# A minibinder interface on a putative gamma-glutamylcyclotransferase

The target is a putative gamma-glutamylcyclotransferase from Eurotiales, or possibly one domain of it: MGDNAFFFYGTLMVPAILHRIVHGSSTPEPWQKALLTTRPALLPGYRRYRVQNADYPAILPYTPPSDSSVLGVVVTGLTEGDVLRLDIFEGTMYEKRAVKVKVPKRSDKDNEDDTSLQKGLDQTAHLTGKQQEDDEMEEVDATTYVWTDPEEDLDMGSEWDFESFKRDKLQWWITAPESEL

The starting design is a 71-residue, three-helix minibinder: RNPFYRELFPPVLKGYSEAVRAGSPEAETFLEFAYKTLAAAKESKNDPALLEEYIRQLEEKARELGILPPQ

The site comprises a helical stretch of the target, from Glu80 to Ile88, and nearby loops carrying Thr92 and Thr148. At the outset, the binder's first helix lies against target Gly81, Arg85 and Ile88, while its second runs from Glu80 and Leu84 toward the loops. Every structure and effect described here comes from computational prediction, not from measurement. Each step alters the working design, meaning the best one so far, and is judged against it.

## The binder's first and third helices

Under G15A, the first step, predicted affinity for the target goes down. Neither glycine nor alanine at this position in the first helix makes a steady target contact. Alanine usually suits a helix better, so the added methyl may crowd the binder's own packing, but the contacts offer no explanation.

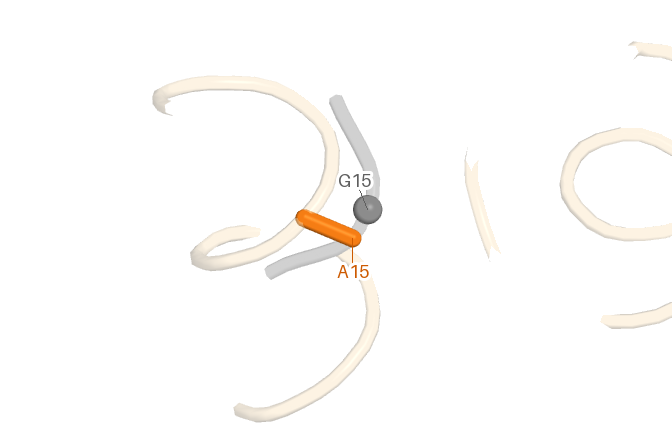
The G15A swap, with no target residue close enough to draw; close-ups show the old side chain in gray, the new one in orange and target residues in blue. Throughout, dashed lines are the polar contacts of just the one model drawn; only those that persist from model to model count as bonds in the text.

Judged against the working design, the P3W variant's predicted hold on the target is much looser. Binder Pro3, early in the first helix, has no steady target contact, yet with tryptophan there the binder cannot be placed with confidence. A broad, rigid ring may be hard to accommodate here.

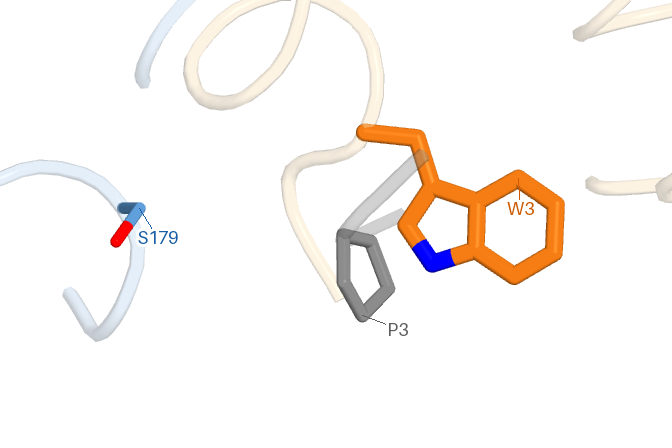
The P3W swap, with target Ser179.

With E59L, predicted binding goes up, and the swap is carried forward. Position 59, in the third helix, stays clear of the target before and after. Leucine removes a charge and favors helical structure, so it may steady the binder's fold, although no contact accounts for the gain.

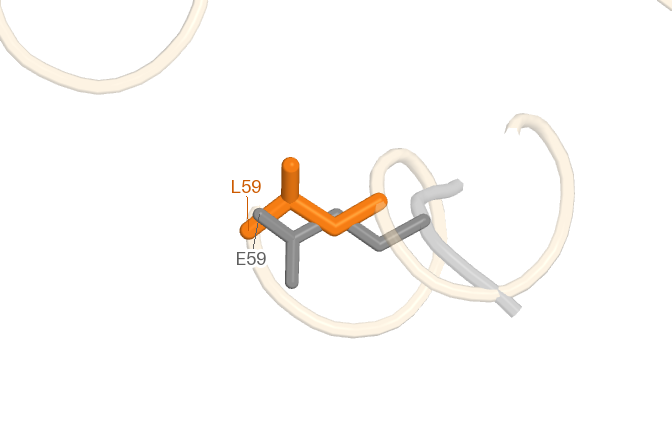
The E59L swap, with no target residue within drawing range.

Given F9Q and L51Y together, the binder is predicted to bind far less readily, and no reliable pose emerges. Binder Phe9, in the first helix, had packed against target Ile21, Arg85 and Ile88, whereas Leu51, in the third, only grazed Thr92. Polar glutamine is a plausible misfit for that largely nonpolar patch, but the larger tyrosine could also be responsible.

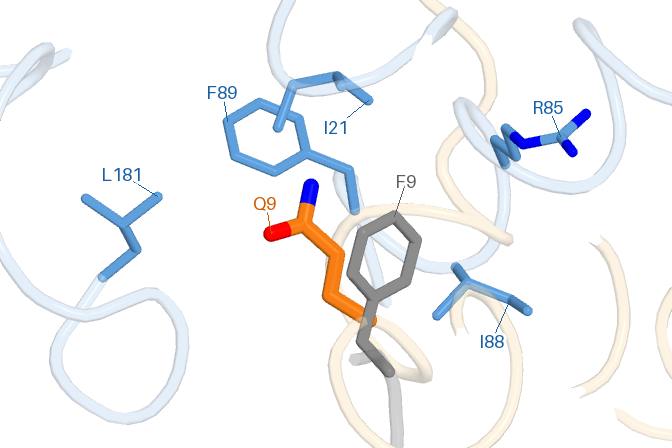
F9Q from the paired variant, laid onto the earlier pose, with target Ile21, Arg85, Ile88, Phe89 and Leu181.

## The second helix at target Leu84, and the scaffold behind it

If the binder takes on L31A, its engagement with the target is expected to be impaired. Leu31, in the second helix, rests on target Glu80 and Leu84, while the shorter alanine hardly reaches Leu84. Binder Leu38 also moves from target Ile88 to Asp87, Leu13 leaves Ile88, and Tyr35 leaves Val83. In this background, shortening one side chain appears to loosen the nonpolar packing more widely.

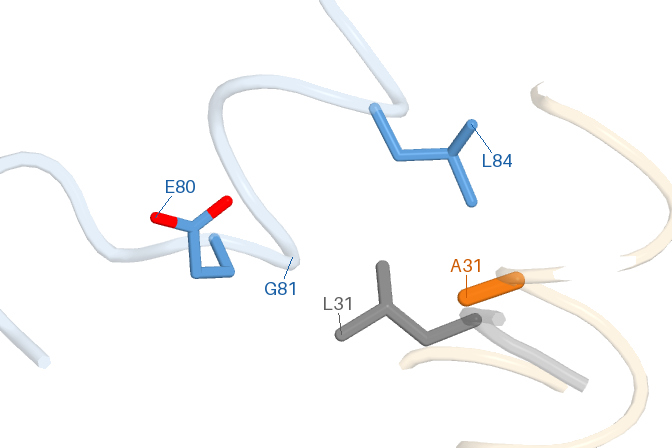
The L31A swap, with target Glu80, Gly81 and Leu84.

With I55F in place, the binder underperforms the working design in the prediction. Neither residue at this third-helix position has a steady target contact, but binder Tyr5 loses its packing against target Leu181. The larger aromatic side chain may disturb the helical bundle, with effects that reach the interface.

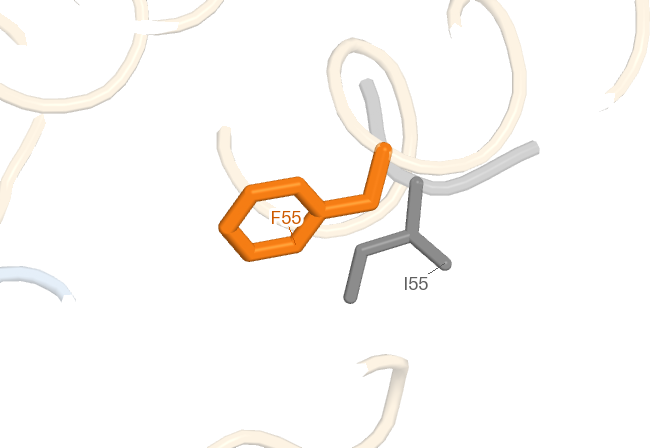
The I55F swap, with no target residue near enough to appear.

Under Y35E and K36L, both in the second helix, computed affinity rises, and the pair joins the working design. Binder Tyr35 had hydrogen-bonded to the backbone of target Glu80 and Leu84 and packed against Val83 and Leu84. Glutamate gives this up and brings a like charge near Glu80, while position 36 makes no steady contact as lysine or leucine. These contacts do not explain the improvement, and neither swap can be credited alone.

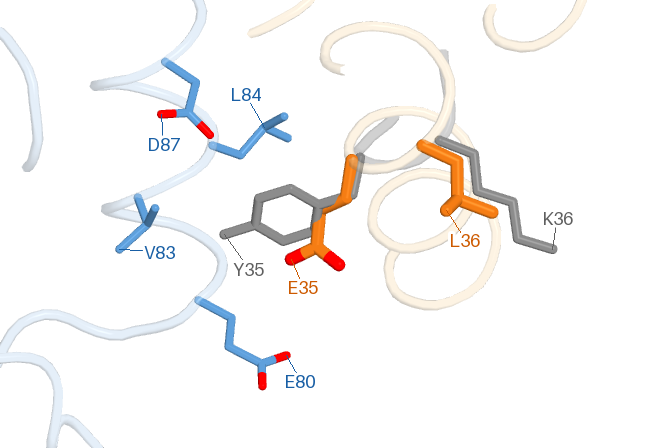
The Y35E and K36L swaps, with target Glu80, Val83, Leu84 and Asp87.

## The binder's chain ends and the target's Thr92 loop

The variant carrying R1S and K42E has a far looser predicted hold than the working design, with no dependable pose. By this stage binder Arg1, in the N-terminal loop, lies against target Met93, and Lys42, in the second helix, against Thr92. Serine lacks arginine's reach, and glutamate reverses a charge facing a fairly acidic region. Either change could matter.

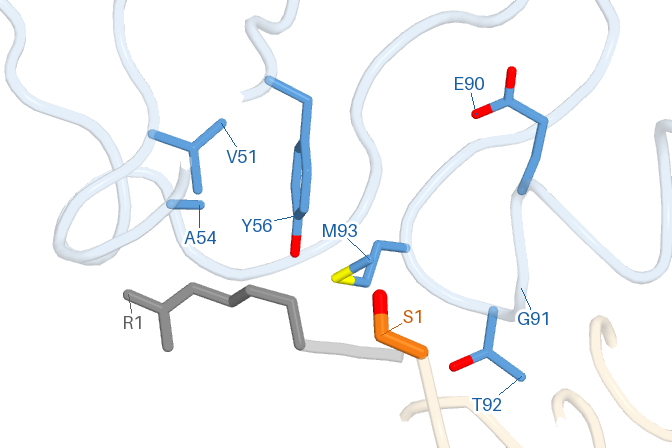
R1S from the paired variant, laid onto the earlier pose, with target residues including Glu90, Gly91, Thr92 and Met93.

With P3R, predicted binding stays about where it is, and the working design keeps its proline. Arginine, like proline, forms no steady target contact. Position 3 thus seems to tolerate a long, flexible, charged side chain, suggesting that the earlier result reflects tryptophan's shape or hydrophobicity more than the loss of proline.

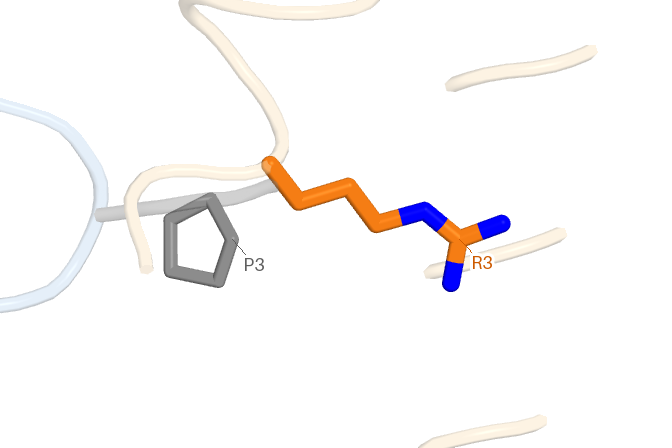
The P3R swap, with no target residue close enough to draw.

Carrying R1V, the binder is expected to bind much less readily. Where arginine packed on target Met93, valine just brushes Phe89, and the pose shifts. Binder Asn2 loses its hydrogen bond to the Phe89 backbone, and Lys45 its hydrogen bonds to target Thr148. Arginine's length or charge may help set the binder's orientation, which would also fit the serine result.

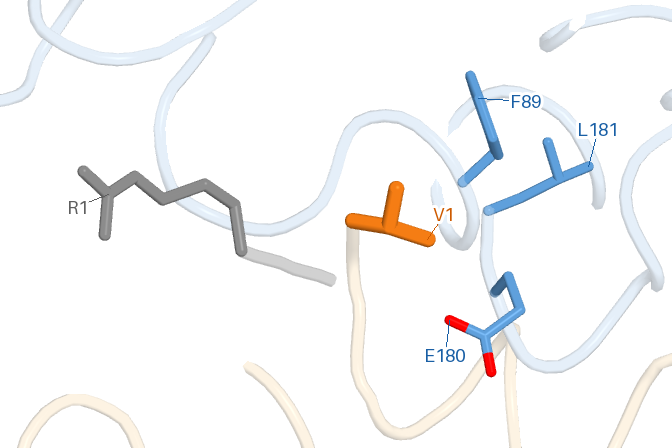
The R1V swap, with the old binder laid onto the new pose, beside target Phe89, Glu180 and Leu181.

If the binder takes on L68I, its engagement is predicted to be enhanced, and this swap is retained. Position 68, in the C-terminal loop, has no steady target contact with either isomer, yet the pose changes. Binder Tyr5 gains a hydrogen bond to the backbone of target Ile88, and Leu13 gains packing on Leu84. Binder Asn2 gives up its hydrogen bonds to the Ile88 and Phe89 backbone, and Glu35 no longer sits close to target Glu80. The new seating may explain the benefit, though how isoleucine produces it is unclear.

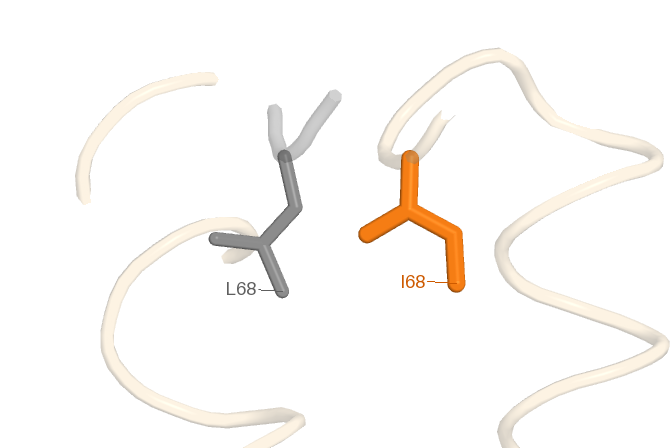
The L68I swap, with no target residue within drawing range.

## The contact face from target Gly81 to Asp149

With L31A in place again, now alongside Y35E, K36L and L68I, the binder roughly matches the working design in predicted binding, and Leu31 stays. As before, alanine trades packing on target Glu80 and Leu84 for a faint touch on Leu84. Binder Lys45 stops packing on target Thr92, but the earlier losses at Ile88 do not recur. The value of Leu31 apparently depends on the surrounding sequence and pose.

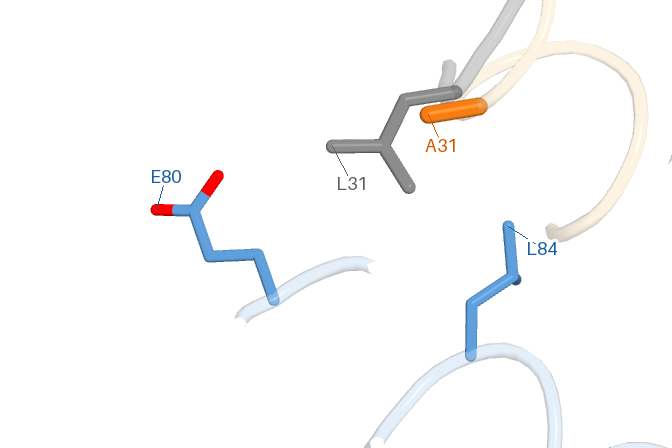
The L31A swap in the later design, with target Glu80 and Leu84.

Under A34K, predicted affinity falls steeply, and the complex cannot be modelled with confidence. Binder Ala34, in the second helix, sits directly against target Leu84. A close nonpolar contact of this kind probably leaves little room for lysine's length or charge.

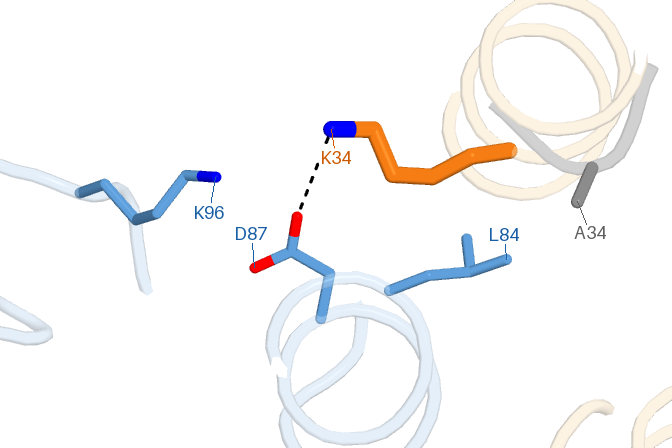
The A34K swap, with target Leu84, Asp87 and Lys96.

Set against the working design, the Y16F variant's modelled hold is much looser. Binder Tyr16, in the first helix, packs on target Gly81; phenylalanine also reaches Leu84 and Arg85, but in a shifted pose. Binder Leu13 loses target Leu84 and Ile88, and Tyr5 exchanges its hydrogen bond to Ile88 for packing on Phe89 and Glu178. Binder Asn2 regains its bond to the Phe89 backbone. The hydroxyl shows no hydrogen bond to the target, yet may help hold the ring in register. A broader contact at one residue need not improve the whole interface.

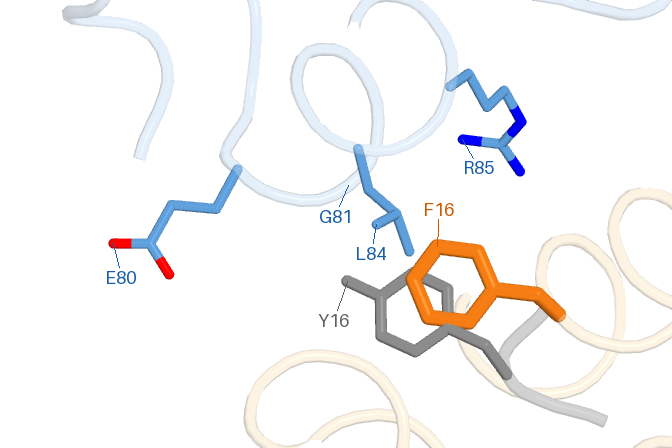
The Y16F swap, with target Glu80, Gly81, Leu84 and Arg85.

With A41G, computed binding drops sharply. Binder Ala41 only skims target Thr92, and glycine loses even that. The pose shifts: binder Phe4 meets Thr92, Tyr5 abandons target Ile88 for Phe89 and Glu178, and Leu13 leaves Leu84. Since the lost local contact is so light, the likelier cause is glycine's flexibility unsettling the second helix.

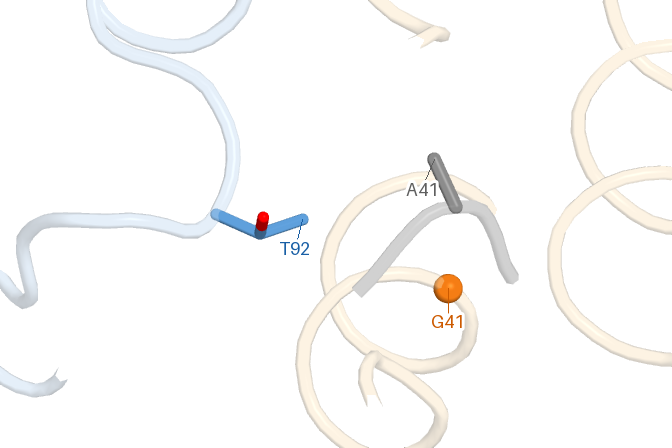
The A41G swap, with target Thr92.

Given K45L, the binder is predicted to bind far less readily and has no trustworthy pose. Lys45, in the second helix, packs against target Thr92, hydrogen-bonds to its backbone and forms a salt bridge with Asp149. Leucine could supply packing but neither polar interaction, which probably explains the loss.

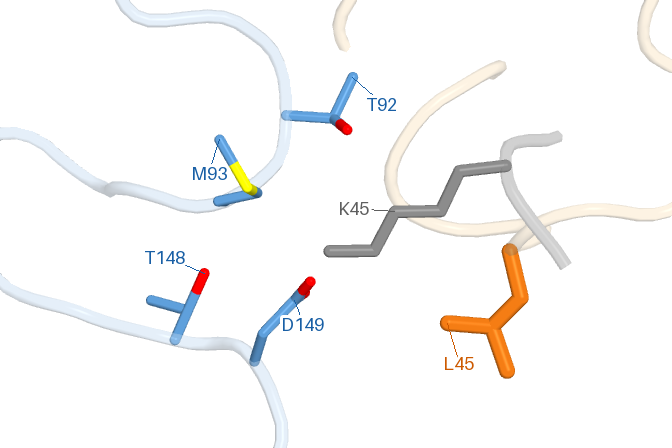
The K45L swap, laid onto the earlier pose, with target Thr92, Met93, Thr148 and Asp149.

## The interface as a whole

The best design carries E59L, Y35E, K36L and L68I. It is predicted to bind far better than the starting design, with a confidently modelled interface.

Its sequence is: RNPFYRELFPPVLKGYSEAVRAGSPEAETFLEFAELTLAAAKESKNDPALLEEYIRQLLEKARELGIIPPQ

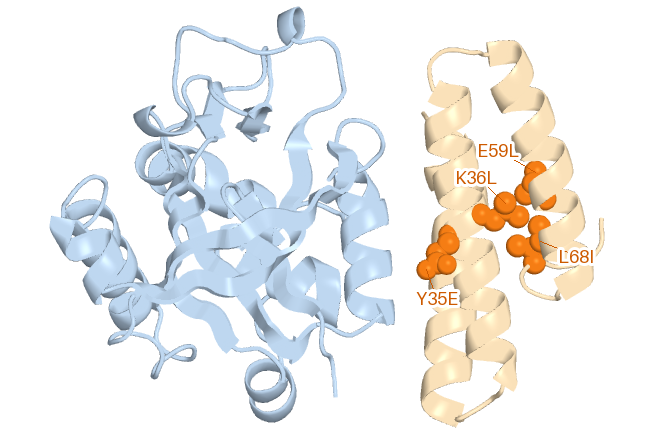
The whole final complex, with the target in pale blue, the binder in pale orange and side chains that differ from the start as orange spheres.

The predictions favor nonpolar cover for target Leu84, Ile88 and the stem of Arg85, supplied by binder Tyr5, Phe9, Leu13, Leu31 and a small Ala34. Among these, Leu31 matters in one background and little in another. Tyrosine is preferred to phenylalanine at position 16, against target Gly81, and Leu38 rests on target Asp87. Hydrogen bonds run from binder Tyr5 to the Ile88 backbone and from Ser17 to Arg85.

At the target's loops, the predictions favor long, positively charged side chains, most clearly binder Lys45 between Thr92 and Asp149. Lys42 also packs on Thr92, although its role is not isolated. Arg1 is worth keeping on the evidence of the earlier pose, even though it is not among the final contacts.

The swaps to avoid are those predicted to disturb this arrangement: lysine at 34, glycine at 41, leucine at 45, valine at 1 and tryptophan at 3, along with the pairs F9Q with L51Y and R1S with K42E. Away from the interface, the predictions disfavor alanine at 15 and phenylalanine at 55, but favor leucine at 59 and isoleucine at 68, so this target seems to want a well-arranged scaffold as well as suitable contact residues.